Reshaping a minibinder for a bacterial MGS-like domain

The starting design is a 76-residue minibinder that lays two helices against a bacterial MGS-like domain-containing protein. All structures and effects on binding described here come from a prediction model, and none from a laboratory experiment.

Target: MSQITIRRVLISLADKSGLEQLLQGLAAFAIEVYSTGGTYVAIQKWLEQHPSQLTLIRLEDYLNYPEMPGGLVKTLHPRVHGGLLAEAGNQAQLEHMQEQGMVEFDLLAVNLYPFEETVAKGGGLEACRQQIDIGGVAMLRAGAKNFGRVAVLSRPQDYATTLQELAHEGTLGATTRLNLARIAFQQVLAYDQAISQYFDALEEVPC

Starting binder: QPFENLSPANQERVRELRAEQKGLRARYADLFGRVVAAQDSKDGDGEQRAAAFWAQMRVVSDQLAVVNGKIDRTRA

The predicted pose of the binder on its target:
Amino acid sequence: MSQITIRRVLISLADKSGLEQLLQGLAAFAIEVYSTGGTYVAIQKWLEQHPSQLTLIRLEDYLNYPEMPGGLVKTLHPRVHGGLLAEAGNQAQLEHMQEQGMVEFDLLAVNLYPFEETVAKGGGLEACRQQIDIGGVAMLRAGAKNFGRVAVLSRPQDYATTLQELAHEGTLGATTRLNLARIAFQQVLAYDQAISQYFDALEEVPC
Amino acid sequence: QPFENLSPANQERVRELRAEQKGLRARYADLFGRVVAAQDSKDGDGEQRAAAFWAQMRVVSDQLAVVNGKIDRTRA
């Protein structure tokens, strides 16, 4: 039963609830934190007030890739998914990653904005369509698939328990990672179900 | 270097440092639980107690950084 240490973390949160607890739990370790957008700004502000061993890296700098207009494919980048999907102990994969400048992410913290709340805002079909989260869903699935090496935090209510284990053990165990993977897939399922139900409830296609 | 390749003196030093590290991790984890409990508290001083526990966590974090650095140097 493999224990993992946490050296690199990718954090991208629609719901920033519990971000301080997440950072407090990681702060004792020499961890590189990759983040973007509003999550990056929130982490940066927290680190300015709280010296720690954490290093903040802007995801865009790591990707070093011209973003498609509209920001449509940012986290769908091979350097993100390769870092989540690379298998423990696979030498050919590790060599490929080194050649391509990819790093392994050991922990992923990503959550999804509830689609029901997007619908409730009343902006209509086009507004709801534009808010469908592709990158976050893809990252959750990638990290959860690779639970043999990656811990996935998809909900703020899981931060305290997981970080208590990390703080006490210095590692995260396979039972914890598998349970977190199960939860992540449940979050994706609920998200897609809400989108499907919204489409099913449409009485006619708006023009 | 792997632990088994270290001199007997350095093996003993690493054992001592790992014991210290374990104690500091246990203290850090206990304090983190107290921060969470205080943040979840409904009483009027919950935020103040959480800040006090967090300050203690910062001290333990600094101590862990020192111990971890000593382990790395001993194993170099």
């Amino acid at each position: 039963m493999s224990q993992i240490t946490i050296r690199r973390v990718l954090i991208s949160l629609a719901d920033k609830s519990g971000l301080e607890q997440l950072l407090q739990g990681l702060a004792a370790f020499a961890i590189e934190v990759y983040s973007t957008g509003g999550t990056y700004v929130a982490i940066q502000k927290w680190l300015e007030q709280h010296p720690s061993q954490l290093t903040l890296i802007r995801l865009e700098d790591y990707l070093n890739y011209p973003e498609m207009p509209g920001g449509l494919v940012k986290t769908l980048h091979p350097r993100v998914h390769g870092g989540l999907l690379a298998e423990a102990g696979n030498q050919a994969q590790l060599e490929h990653m080194q050649e391509q400048g990819m790093v392994e992410f050991d922990l992923l913290a990503v959550n999804l904005y509830p689609f029901e709340e997007t619908v409730a805002k009343g902006g209509g079909l086009e507004a709801c369509r534009q808010q469908i989260d592709i990158g976050g869903v893809a990252m959750l699935r990638a990290g959860a698939k690779n639970f043999g090496r990656v811990a996935v935090l998809s909900r703020p209510q899981d931060y305290a328990t997981t970080l208590q284990e990390l703080a006490h053990e210095g590692t995260l165990g396979a039972t914890t990672r598998l349970n977190l993977a199960r939860i992540a897939f449940q979050q994706v399922l609920a998200y897609d179900q809400a989108i499907s139900q919204y489409f099913d409830a449409l009485e006619e296609v708006p023009c | 270097q792997p632990f088994e390749n270290l001199s007997p003196a350095n093996q003993e030093r690493v054992r001592e440092l790992r014991a210290e590290q374990k104690g500091l991790r246990a203290r850090y984890a206990d304090l983190f639980g107290r921060v969470v409990a205080a943040q979840d508290s409904k009483d009027g001083d919950g935020e103040q107690r959480a800040a006090a526990f967090w300050a203690q966590m910062r001290v333990v974090s600094d101590q862990l950084a020192v111990v971890n650095g000593k382990i790395d140097r001993t194993r170099a």

On the binder's first helix, F32 nestles among target Q21, Q24, G25, A160, L163 and Q164, all in helices. On the second, W54 rests against target Q24, W46 and H50. Each step alters the current lead, the best design so far, and its changes are kept only if they bring a predicted gain.

1. What does F32I+R58K+L64A do to the starting design? It brings a large predicted loss. Binder R58 and L64 only graze target P51 and A28, whereas F32 is central, so losing its aromatic ring is the likeliest cause. The variant cannot be placed reliably, which leaves its new contacts unknown.

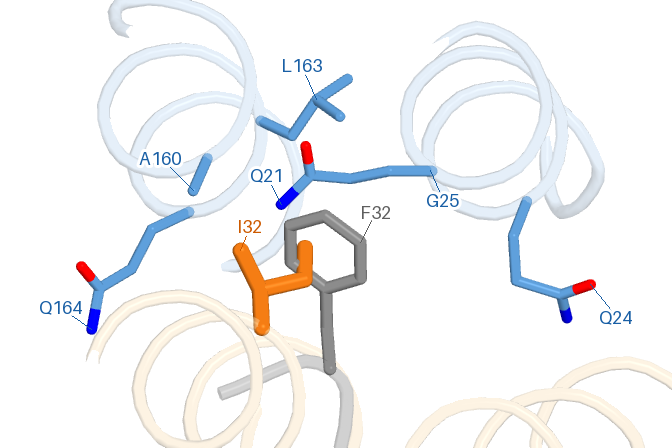
F32I among target Q21, Q24, G25, A160, L163 and Q164, with the old side chain gray, the new one orange and target residues blue. The close-ups each come from a single predicted structure, whose polar contacts are dashed; the discussion ignores those that don't recur across predictions.

2. How does G33I+R58E+A65P fare? Predicted affinity falls sharply. The backbone of binder G33 hydrogen-bonds to target Q164, and isoleucine may hinder that approach. Proline could also distort the second helix, where R58E reverses a charge.

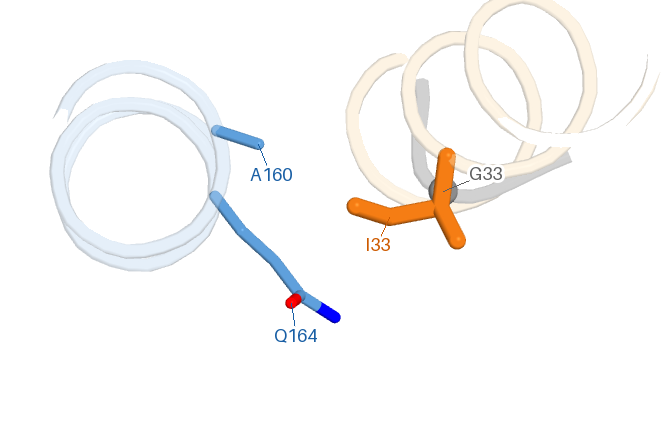
G33I beside target A160 and Q164.

3. What follows from Y28S+W54H+A65Y? The modelled interaction gets much weaker. Binder Y28 hydrogen-bonds to the target backbone at Q24 and A28, while W54 supplies a broad packing surface. Both shrink as a bulky ring arrives near target Q53, and the effects cannot be separated.

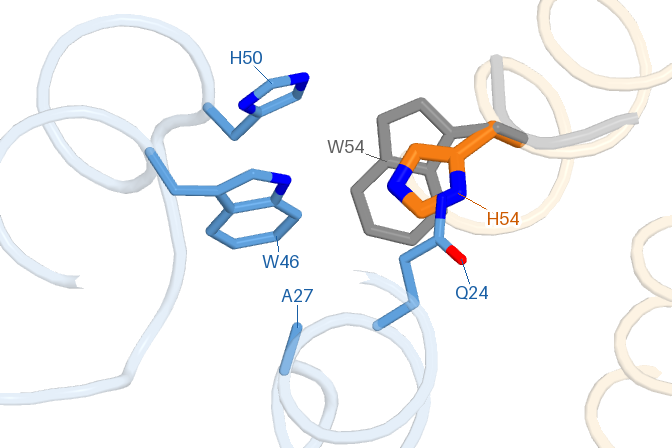
W54H, overlaid on the lead's pose, with target Q24, A27, W46 and H50.

4. Does A29R+V36L+Q39N help or hurt? The variant is predicted to bind far more weakly. Binder A29 sits against target A167 and H168, where arginine may not fit. Leucine adds bulk beside target A160, and asparagine may be too short to keep binder Q39's hydrogen bond to target Q21.

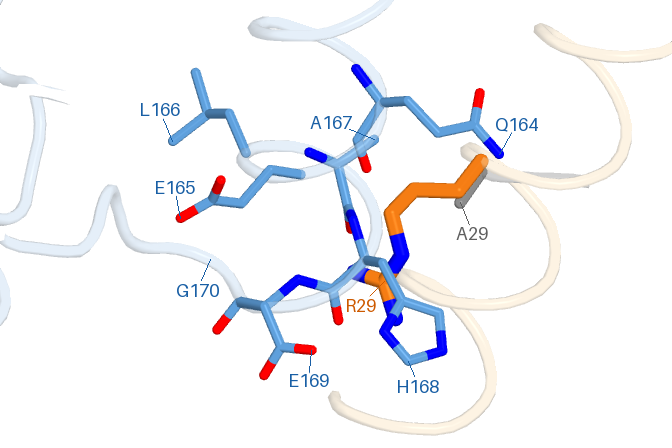
A29R, overlaid on the lead's pose, with target Q164 through G170.

5. What happens with F32I+W54S+S61H? The modelled interface deteriorates badly. Each binder helix gives up a well-packed aromatic side chain, a plausible cause. Binder S61's hydrogen bond to the backbone of target A27 is also at risk.

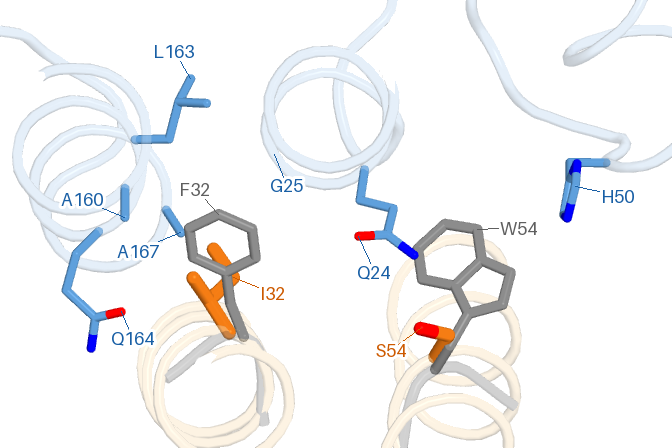
F32I and W54S, overlaid on the lead's pose, near target Q24, G25, H50 and L163.

6. Where does A26L+D30E+F32N+V36L lead? To a steep predicted loss. Binder A26 and D30 merely brush target H168 and Q164. Suspicion falls more on F32N, since a small polar amide is a poor substitute for a buried ring.

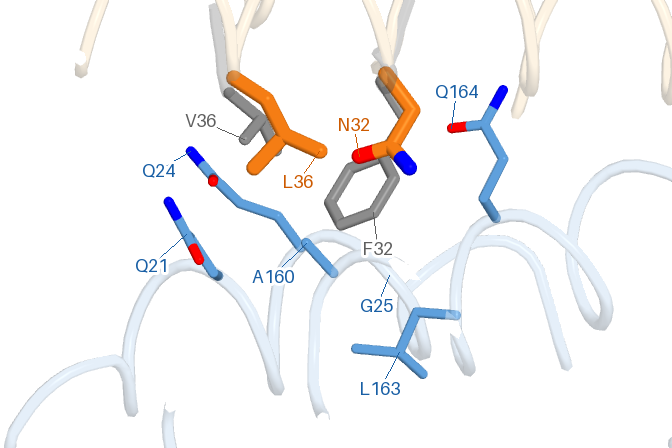
F32N and V36L, overlaid on the lead's pose, near target Q21, Q24, A160 and L163.

7. How about R25E+F32M+R58K+A65Y? Predicted affinity falls a long way. Methionine keeps binder position 32 hydrophobic but lacks phenylalanine's flat, rigid face. Shape may therefore matter, though the charge reversal beside target G170 or the other changes could contribute.

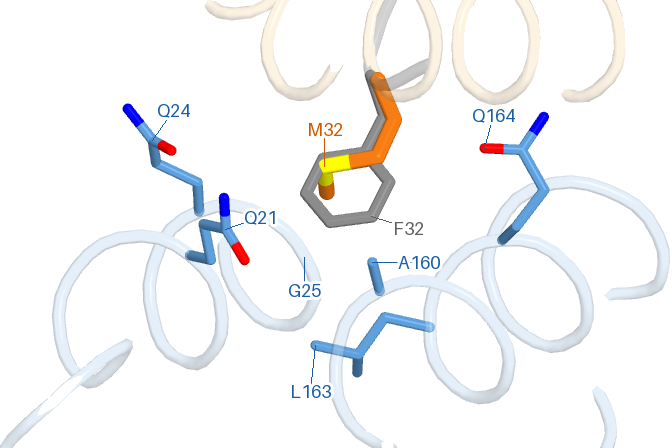
F32M, overlaid on the lead's pose, among target Q24, G25, L163 and Q164.

8. What comes of A29T+G33Y+V35H+Q39S? Much weaker binding is predicted. Small binder residues grow beside target Q164, A167 and H168, possibly pushing the helix away. Serine is also unlikely to reach target Q21 as glutamine does.

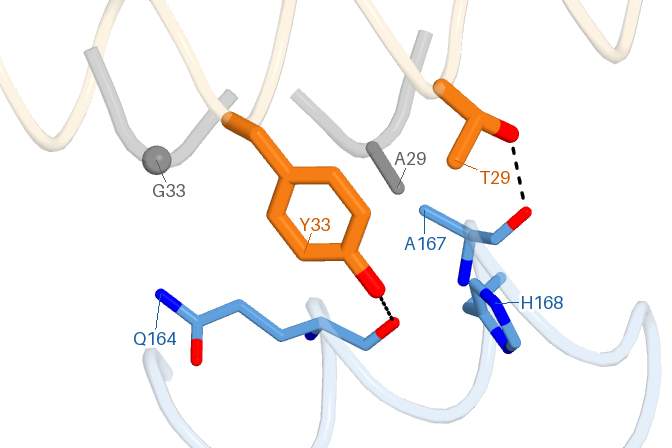
A29T and G33Y facing target Q164, A167 and H168.

9. Which way does A26S+A29L+L64I+A65T move the design? The modelled interaction becomes far weaker. Of these binder residues, only A29 is firmly against the target, which again suggests little spare room beside target A167 and H168.

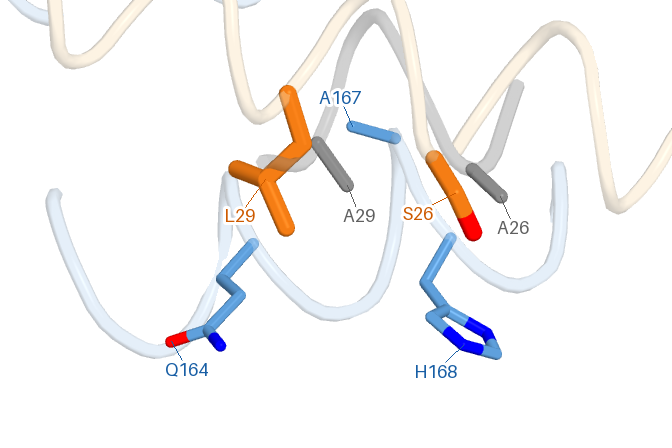
A29L and A26S beside target Q164, A167 and H168.

10. What is the effect of R25E+D30N+L64F+A65V? It is a large predicted loss. Binder R25 leans on target G170, and glutamate there might be repelled by target E169. The other positions make only glancing contact, so the contacts do not readily explain so large a fall.

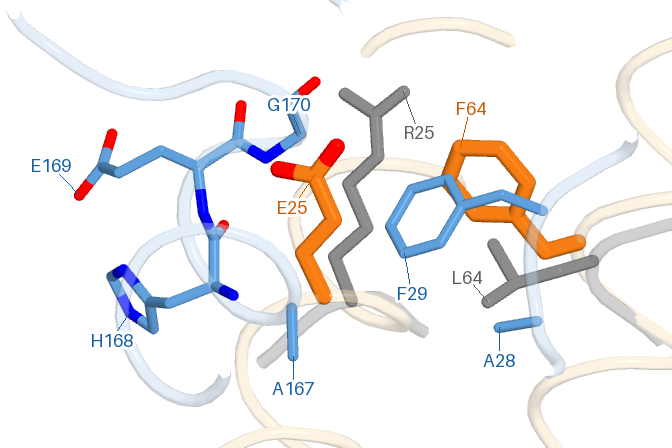
R25E and L64F, overlaid on the lead's pose, near target A28, F29, E169 and G170.

11. How does R25F+Y28W+V36A+S61V compare? The modelled interface deteriorates severely. Binder positions 28 and 61 lose hydroxyls able to bond to the target backbone, and alanine offers target A160 less surface than valine. Without a dependable pose, the cause stays open.

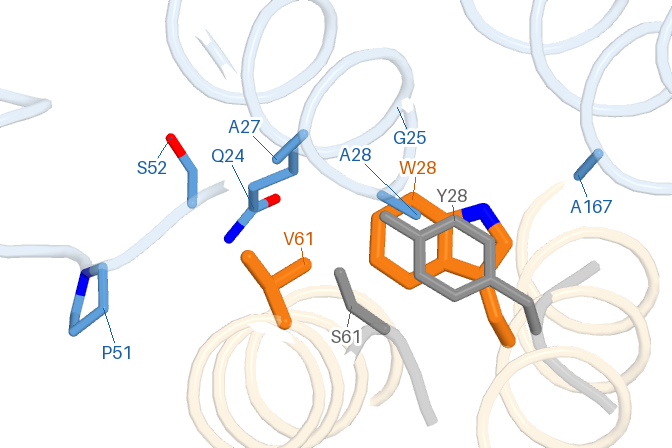
Y28W and S61V near target Q24, A27, A28 and P51.

12. What does A29E+V36Y+A65L bring? Predicted affinity falls steeply. Glutamate puts bulk and charge against target A167 and H168, and tyrosine may crowd target A160. This fits a preference for a small residue at binder position 29, without isolating it.

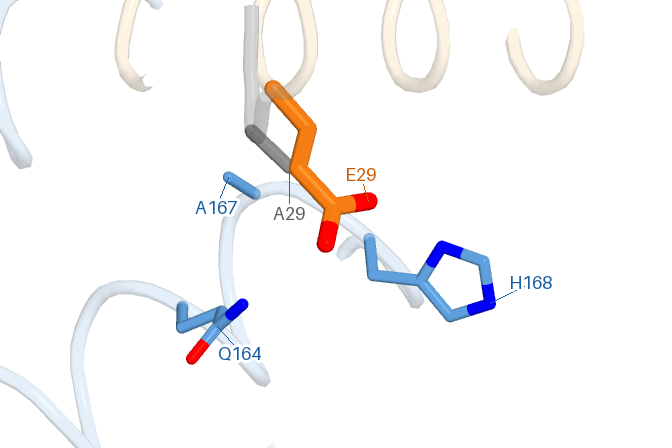
A29E against target Q164, A167 and H168.

13. How does A26G+Y28F+A65T turn out? It is predicted to bind much more weakly, so the starting design is still the current lead. Phenylalanine keeps the bulk of binder Y28 but cannot form its side-chain hydrogen bonds, perhaps leaving target backbone groups covered and unpaired. Glycine may also loosen the first helix.

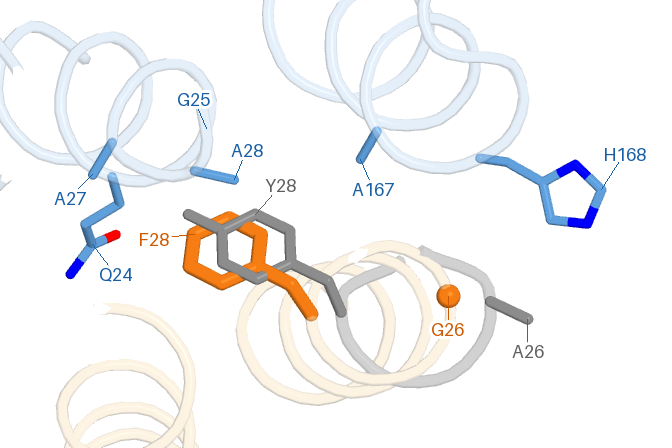
Y28F and A26G near target Q24, A28, A167 and H168.

14. What results from V14I+R25L+V35L+N68W? A large predicted gain, and all four changes enter the current lead. Binder position 25 trades target G170 for hydrophobic F29, and L35 settles against target Q24, which valine only grazed. Binder W68 lightly meets target A28 and Q53, while position 14 still has no lasting contact. Elsewhere, binder L64 closes onto target A28, though the hydrogen bonds from binder Y28 to target A28 and binder A29 to target Q164 disappear. Better nonpolar packing plausibly outweighs them, but no single change can be credited.

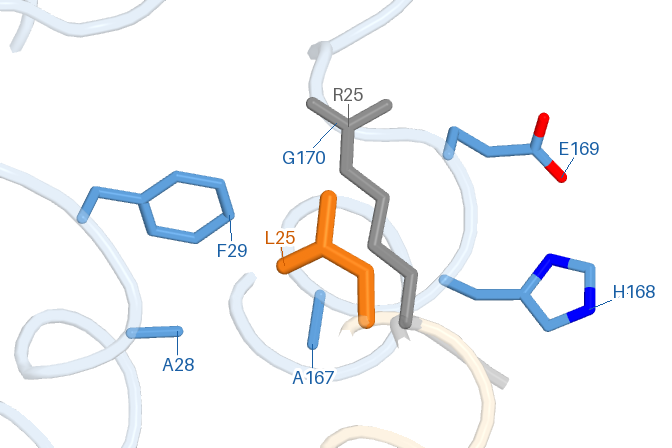
R25L with target A28, F29 and A167 through G170.

15. What does Y28S+G33T+S61L do to this lead? Predicted affinity rises, and all three changes are kept. Binder S28 gives up tyrosine's bond to the backbone of target Q24 and only skims target A28. Binder T33 hydrogen-bonds to target H168, where glycine had just brushed target Q164. Binder L61 exchanges serine's bond to target A27 for packing against target A27, A28 and P51, and its backbone bonds to target Q53. Leucine may be using room vacated by tyrosine, which could explain why Y28S is tolerated in this company. Binder Q39 and R58 gain hydrogen bonds to target Q24 and the Q49 backbone, respectively. Meanwhile, binder L25 moves from target F29 to A28, and binder V36 and A65 draw away from target Q21 and Q53.

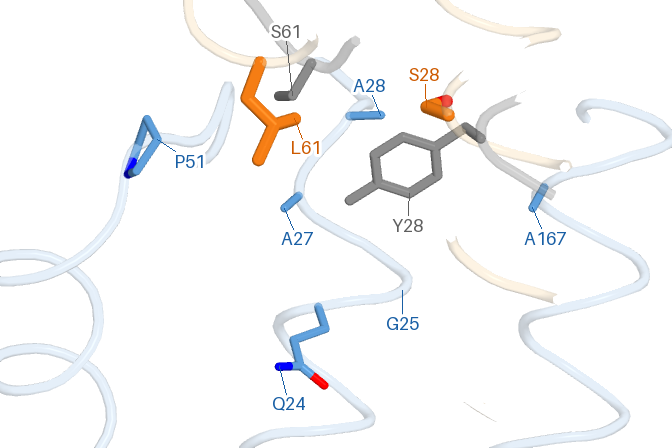
S61L and Y28S near target Q24, A27, A28 and P51.

16. How does L25R+D40N+L61S fare? The modelled interaction gets far weaker, and the current lead stands. Binder D40 has no stable contact, so the likelier cause is losing both leucines around target A28. The restored arginine and serine also lack the Y28 that accompanied them in the starting binder.

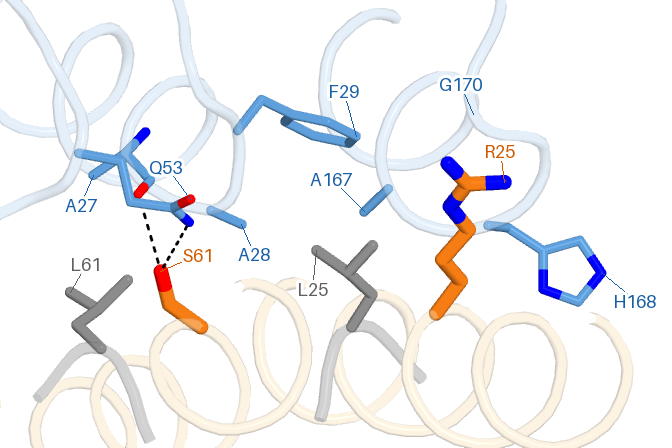
L61S and L25R near target A27, A28, F29 and Q53.

17. What happens with L25R+T33G+E47K+L61S? The predicted loss is large, and the changes are dropped. The same leucines go, along with binder T33's bond to target H168, while binder E47 has no persistent contact to lose. The shared outcome points to the leucines without telling them apart.

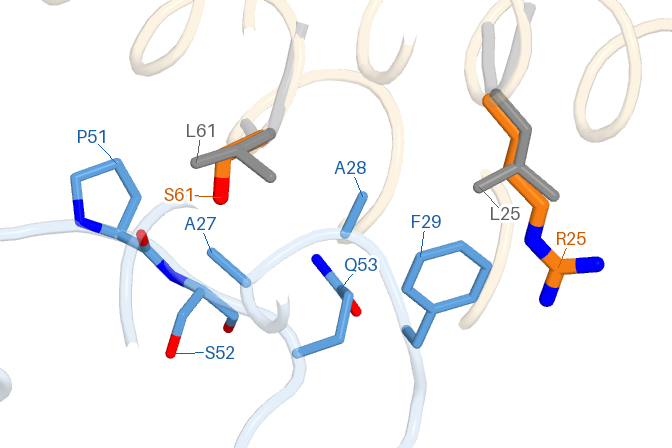
L61S and L25R, overlaid on the lead's pose, near target A27, A28, F29 and P51.

The best design is that of step 15. It carries V14I+R25L+Y28S+G33T+V35L+S61L+N68W, has a confidently modelled interface and is predicted to bind far more tightly than the start.

Final binder: QPFENLSPANQERIRELRAEQKGLLARSADLFTRLVAAQDSKDGDGEQRAAAFWAQMRVVLDQLAVVWGKIDRTRA

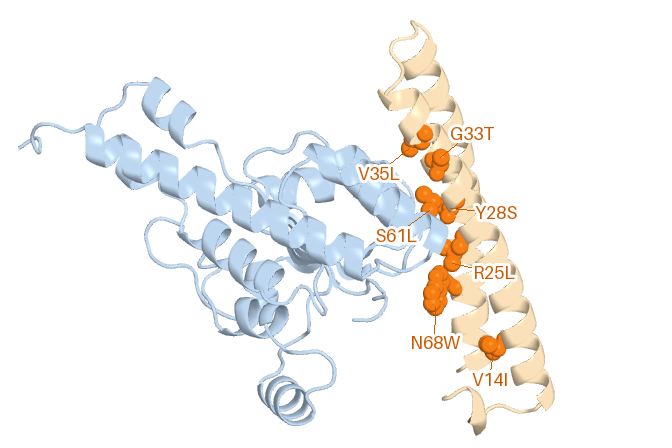
The final complex, with the target pale blue, the binder pale orange and side chains that differ from the start as orange spheres.

For this target, the predictions favor nonpolar packing edged with hydrogen bonds. On the binder's first helix, that means aromatic F32 against target Q24, G25, L163 and Q164, small A29 against target A167 and H168, and aliphatic L35 and V36 on target Q24 and A160. Polar T33 and Q39 on the binder supply bonds to target H168 and to target Q21 and Q24.

On the second helix, they favor broad W54 against target Q24, W46 and H50, long, polar R58 bonding to target Q49 and H50, and W68 on target Q53. Binder leucines 25, 61 and 64 converge from both helices on target A28.

They disfavor replacing binder F32 or W54, enlarging A29, shortening Q39, putting proline in the second helix, or returning L25 and L61 to polar residues. Because every step combines several changes, each of these preferences remains an inference.